User: A tryptophan sits in a loop at this site on 5-formyltetrahydrofolate cyclo-ligase from Alphaproteobacteria.

The target is: MTLKHDKQAMREDAKRIRMGAHEMYAVEAAEKAAKHGMGLFQSFEKHAIIGAYWPMGDELDPRFLMSALARAGYRTALPVVGAKDTPLTFRLWGVGDPLEAGTFGTMHPCVDAPEVVPNALIVPLLAYDEDCYRLGWGGGFYDRTLAAHSEIKAFGFAFGAQIVDHVPREAHDWPLQGVITEEGVILPRKLSV

The starting 83-residue minibinder is: MPTFREMLLNLPDIYESVRRLEEEFPDRHDEIAEVLIELAEESEDPTKAFQILNALEDFMARTHNKSEEIRERMRRAAARLQQ

Predicted starting complex, target first:
Amino acid sequence: MTLKHDKQAMREDAKRIRMGAHEMYAVEAAEKAAKHGMGLFQSFEKHAIIGAYWPMGDELDPRFLMSALARAGYRTALPVVGAKDTPLTFRLWGVGDPLEAGTFGTMHPCVDAPEVVPNALIVPLLAYDEDCYRLGWGGGFYDRTLAAHSEIKAFGFAFGAQIVDHVPREAHDWPLQGVITEEGVILPRKLSV
Amino acid sequence: MPTFREMLLNLPDIYESVRRLEEEFPDRHDEIAEVLIELAEESEDPTKAFQILNALEDFMARTHNKSEEIRERMRRAAARLQQ
């Protein structure tokens, strides 16, 4: 079996699991995950920019965390999906700021919102493991964004139920700095320094 | 018959309440949006206020409501809660 086949099989199962978790407790989980995740950002400067995402389908909703971050003095941003095979761009956004419809039913900040490079990202995912490797949909937008900005700290945002034993990966894949869930924060197991 | 305000205040889940009103009153979506923003403006609890604001964002997106007035009121309500 190839790495692509392993990831594809895992995506099908992960979609079902995430949909089930969302149907059961989406709002409660989003609020609890926001509370658990706030401590991760205490080491950032008070005006740091935290990029999140507009929740699509059955993704865990990061907007409660965004609101908590804004109340704590951080700035928040949402991604704009550009051309295929390009990194994401981010624009500042807070509750009530204008939104435009994008491709694939996405919503993003209007073109006149300031474009920024976040200090940290809250990343959606289909599955994660205890080493904080993530499985996405295969579009590569977040991977390209993190490759273009190696200084960005990236944290997954997911239901606890989305955990798997092992996410397939290659030697050049890099783990997230943590995964925020309604059950708590998963930090990667320490590897060699 | 209870008002939209009474129906939204008497249910434990603002998201479920909005979805029910959206389906039951398809010709009165603008009134529902107005009640939601009024409730958010009145709320002193940041947790409850942001629940209402998030529900209103979703409702406006689903119903294609592009009111600049409501968006400005949402921004002011959020800014008040962040002081």

How do they meet?

Model: Mainly through binder helices 4 and 5, which face target Trp54, a helix bearing Arg63 and Phe64, and the loop around Val95. All structures and outcomes here are predictions, so experiments might disagree.

User: Asn54His + Arg75Met + Leu81Gln in the binder: good idea or bad idea?

Model: Bad idea; predicted binding drops sharply. Originally, Asn54 rests against target Arg63, Arg75 against target Gly96, and Leu81 grazes target Arg71. The variant has no reliable placement, and no single mutation can be blamed. The starting design remains the current lead.

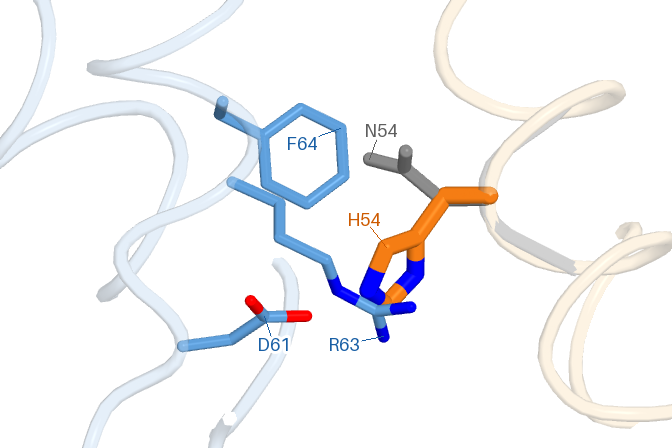
Asn54His overlaid on the earlier pose, with the old side chain gray, the new one orange, and target Asp61, Arg63 and Phe64 blue. Each close-up shows one of several predicted models, with close polar atoms joined by dashes; the description keeps to bonds found in a majority of the models.

User: Where does Phe50Met + Glu57Pro + Arg71Pro land relative to the current lead?

Model: Far below it, with no dependable predicted pose. Binder Phe50, Glu57 and Arg71 originally touch target Ser67 and Val95, Trp54 and Trp93, and Asp97 and Pro98, respectively. Both prolines fall within helices and may disrupt them.

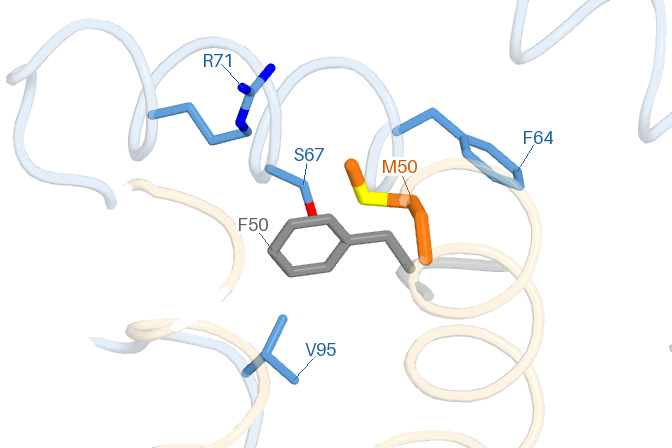
Phe50Met overlaid on the earlier pose, near target Phe64, Ser67 and Val95.

User: Gain, loss or no change from Arg71Leu alone?

Model: A large predicted loss. Binder Arg71 hydrogen-bonds to the backbone of target Asp97 and lies against Pro98. Leucine's side chain cannot donate that bond, which may help explain why no convincing complex emerges.

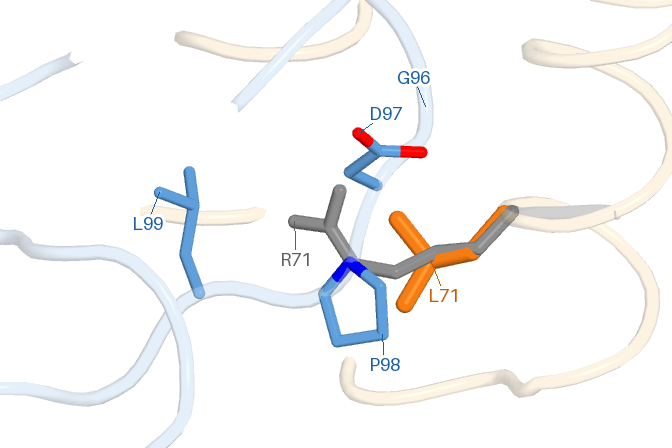
Arg71Leu overlaid on the earlier pose, beside target Asp97 and Pro98.

User: Summarise what Glu57Thr does to binding.

Model: Greatly enhanced predicted binding, making this the current lead. Threonine keeps glutamate's contacts with target Trp54 and Trp93 and adds Leu99. A short, uncharged side chain probably suits this hydrophobic patch better. Elsewhere, binder Tyr15 gains a hydrogen bond to target Arg63, while binder Asp58 loses its salt bridge to that residue.

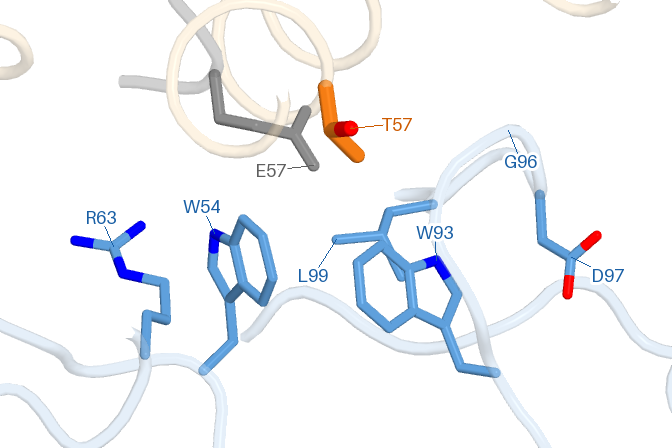
Glu57Thr among target Trp54, Trp93 and Leu99.

User: Is Phe50Tyr + Asp58Lys + Gln82Tyr a good idea or a bad one?

Model: A bad one; modelled binding falls steeply, without a trustworthy pose. In the current lead, Phe50 and Gln82 both touch target Arg71, and Asp58 hydrogen-bonds to target Trp54. Added bulk or the reversed charge could be responsible.

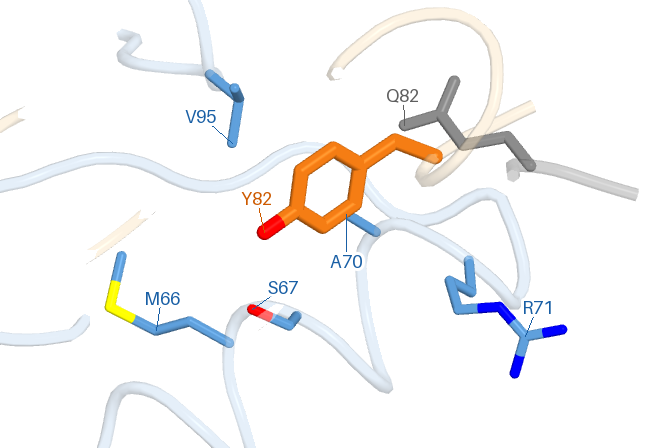
Gln82Tyr overlaid on the earlier pose, near target Ala70 and Arg71.

User: Where does Tyr15Asp + Thr47Asp + Gln51Leu land?

Model: Below the current lead in the predictions. Asp15 loses tyrosine's hydrogen bond to target Arg63. Positions 47 and 51 still touch target Phe64, but Asp47 brings a negative charge close to target Glu31. The lost bond and the repulsion may both contribute.

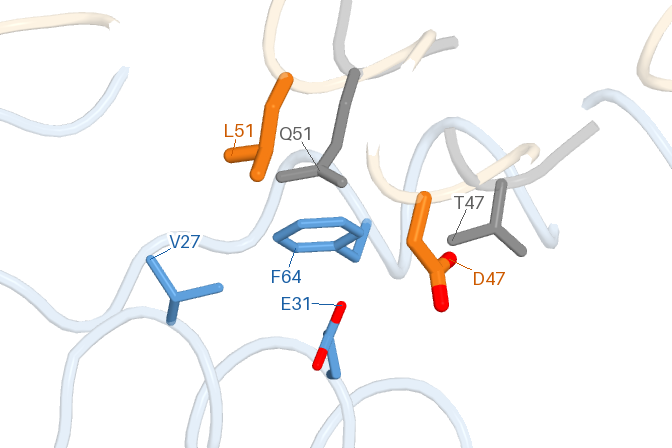
Thr47Asp + Gln51Leu beside target Val27, Glu31 and Phe64.

User: Gain, loss or no change from Tyr15Pro?

Model: A predicted loss. Tyrosine's contact with target Arg63 disappears, and proline finds no lasting partner. It may also strain helix 2. A new salt bridge from binder Arg75 to target Asp97 apparently fails to compensate.

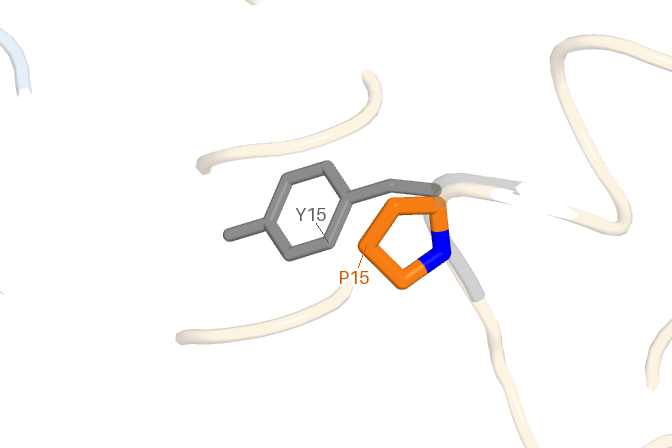
Tyr15Pro, with the old binder overlaid on the new pose.

User: Sum up the effect of Phe50Leu + Ala78Gly + Gln82Leu.

Model: Enhanced predicted binding, so these join Thr57 in the current lead. Leu50 keeps target Ser67 and Val95 while trading Arg71 for Phe64. Gly78 only skims target Val95, where alanine sits against it, and position 82 moves from target Arg71 to Ala70. The helices may fit more comfortably, but the credit belongs to the set.

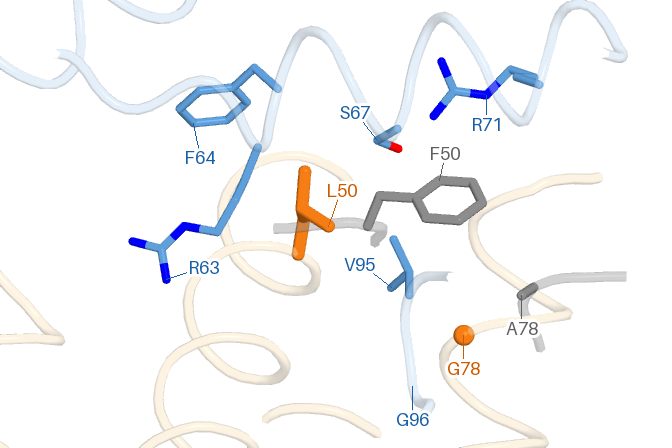
Phe50Leu + Ala78Gly near target Phe64, Ser67 and Val95.

User: Tyr15Asp by itself: good idea or bad idea?

Model: Bad idea; computed binding drops. Tyrosine both leans on target Arg63 and hydrogen-bonds to it, whereas aspartate hardly reaches it. An opposite charge seems a poor substitute for that reach.

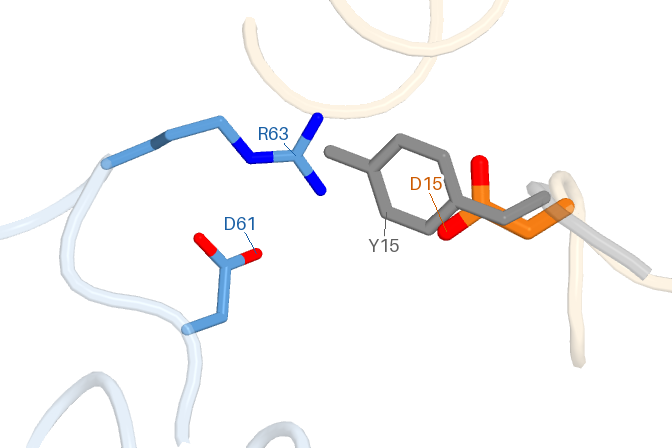
Tyr15Asp near target Asp61 and Arg63.

User: Where does Phe25His land against the current lead?

Model: On par in predicted binding, and it is not kept. Neither side chain at this binder loop position consistently touches the target.

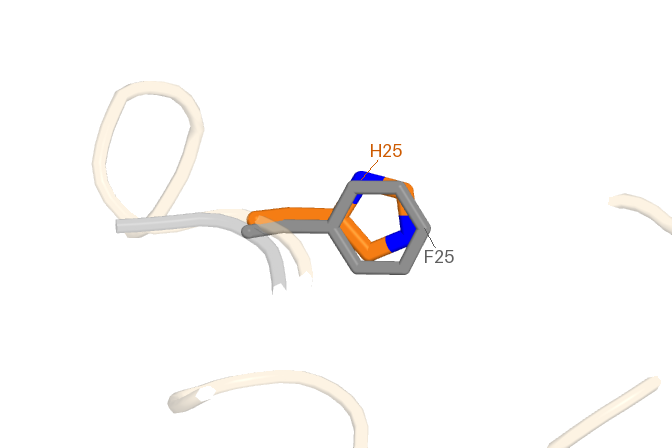
Phe25His, with no target residue close enough to draw.

User: Gain, loss or no change from Arg75His?

Model: A large predicted loss. Arginine only brushes target Gly96, and histidine brushes Gly96 and Asp97. These contacts do not explain the drop.

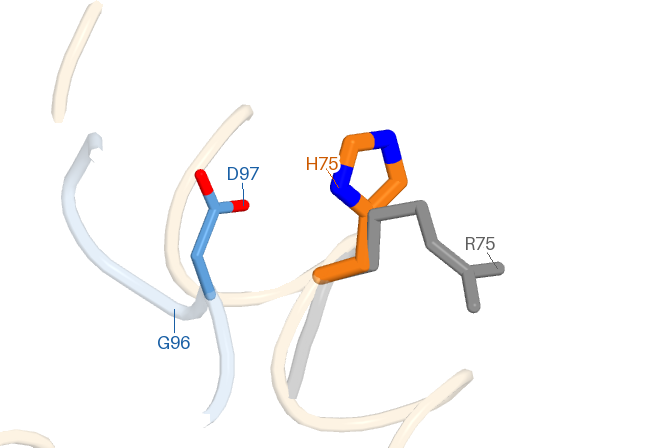
Arg75His beside target Gly96 and Asp97.

User: Summarise the consequence of Gly78Ile.

Model: Greatly reduced predicted binding. Isoleucine presses on target Val95 and Gly96, which glycine merely skims. However, binder Leu53 loses target Val95, Leu50 loses target Phe64, and Thr47 loses its hydrogen bond to target Glu31. The branched side chain probably acts as a wedge, adding local contact at the expense of helix 4.

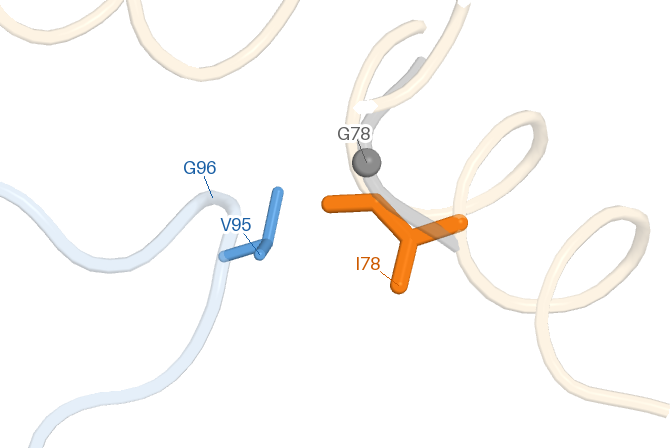
Gly78Ile beside target Val95 and Gly96.

User: Tyr15His + Leu53Phe + Asp58Val: good or bad for binding?

Model: Bad; expected binding falls sharply. The hydrogen bonds from Tyr15 to target Arg63 and from Asp58 to target Trp54 vanish. Position 53 leaves target Val95 and Gly96 and only grazes Arg63. The whole binder shifts, and the individual effects cannot be separated.

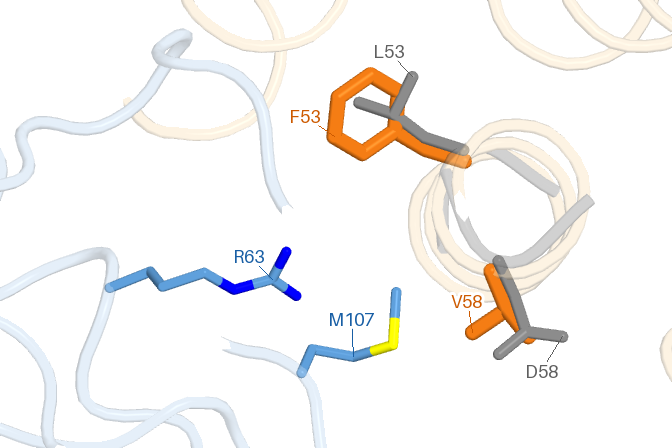
Leu53Phe + Asp58Val near target Arg63 and Met107, with the old binder overlaid on the new pose.

User: Where does the Ala79Glu design land?

Model: Level with the current lead in the predictions, so alanine stays. Neither residue maintains a target contact, which probably explains why the charge is tolerated.

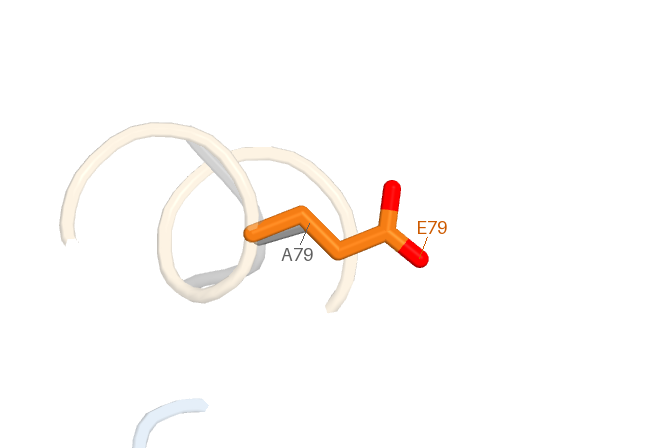
Ala79Glu, with no target residue near enough to show.

User: Gain, loss or no change from Tyr15Arg?

Model: A predicted loss. Arginine hydrogen-bonds to the backbone of target Gly57 but gives up Arg63. Every replacement tried here weakens or removes the Arg63 contact, suggesting that tyrosine's ring and hydroxyl suit that partner.

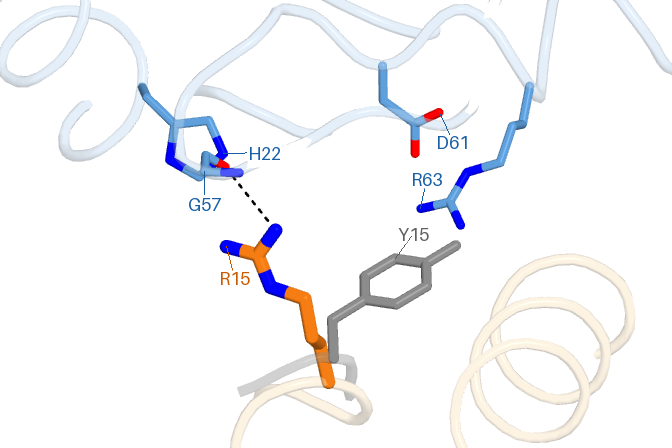
Tyr15Arg near target Gly57, Asp61 and Arg63.

User: Summarise what Arg71Lys means for binding.

Model: Essentially unaltered predicted binding, and arginine stays. In the current lead, binder Arg71 rests on target Pro98, while lysine holds no steady contact, so that packing seems dispensable. Given leucine's result in the starting design, a long, positive side chain may matter more than any particular contact.

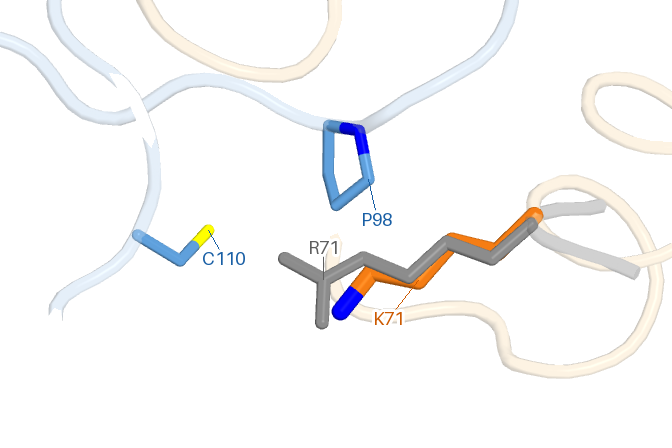
Arg71Lys near target Pro98 and Cys110.

User: Leu50Thr + Asp58Met + Gln83Glu: good idea or bad idea?

Model: Bad idea; modelled binding drops. The smaller Thr50 keeps target Val95 but loses Phe64 and Ser67. Met58 touches target Trp54 without aspartate's hydrogen bond, and position 83 loses its faint contact with target Arg71. Poorer packing and lost hydrogen bonding plausibly share the blame.

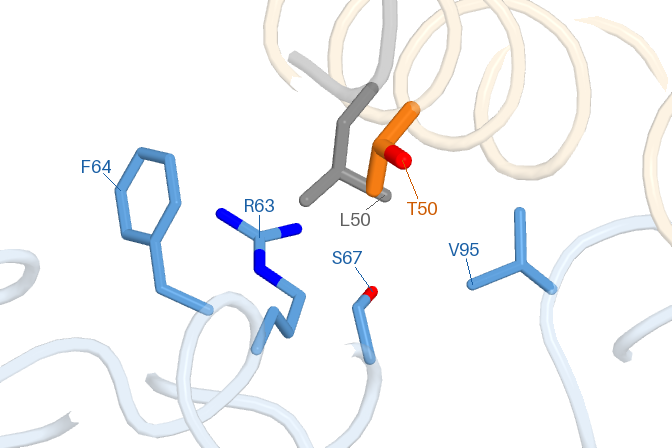
Leu50Thr near target Phe64, Ser67 and Val95.

User: Which design comes out best overall?

Model: Phe50Leu + Glu57Thr + Ala78Gly + Gln82Leu, which is predicted to bind far better than the start and has a confidently modelled interface.

Its sequence is: MPTFREMLLNLPDIYESVRRLEEEFPDRHDEIAEVLIELAEESEDPTKALQILNALTDFMARTHNKSEEIRERMRRAGARLLQ

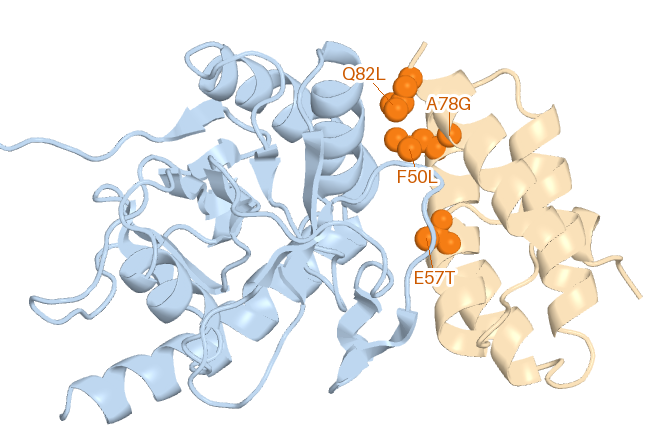
The final complex, with the target pale blue, the binder pale orange, and side chains that differ from the start as orange spheres.

User: What does this target want from a binder?

Model: The predictions favor compact side chains along helix 4, flanked by hydrogen bonds. The clearest gain is a small, uncharged threonine at binder position 57, against target Trp54 and Leu99. Single mutations also support Tyr15 against target Arg63, arginine or lysine at binder position 71, and arginine over histidine at 75.

Other preferences rest on contacts and combined mutations, so they are less certain. These are leucines at binder positions 50 and 53 around target Val95, Leu82 against target Ala70, and hydrogen bonds from Thr47 to target Glu31 and from Asp58 to target Trp54.

The predictions favor keeping binder position 78 tiny where it faces target Val95 and Gly96. They argue against bulk there and, more tentatively, against prolines in the contacting helices and negative charge beside target Glu31.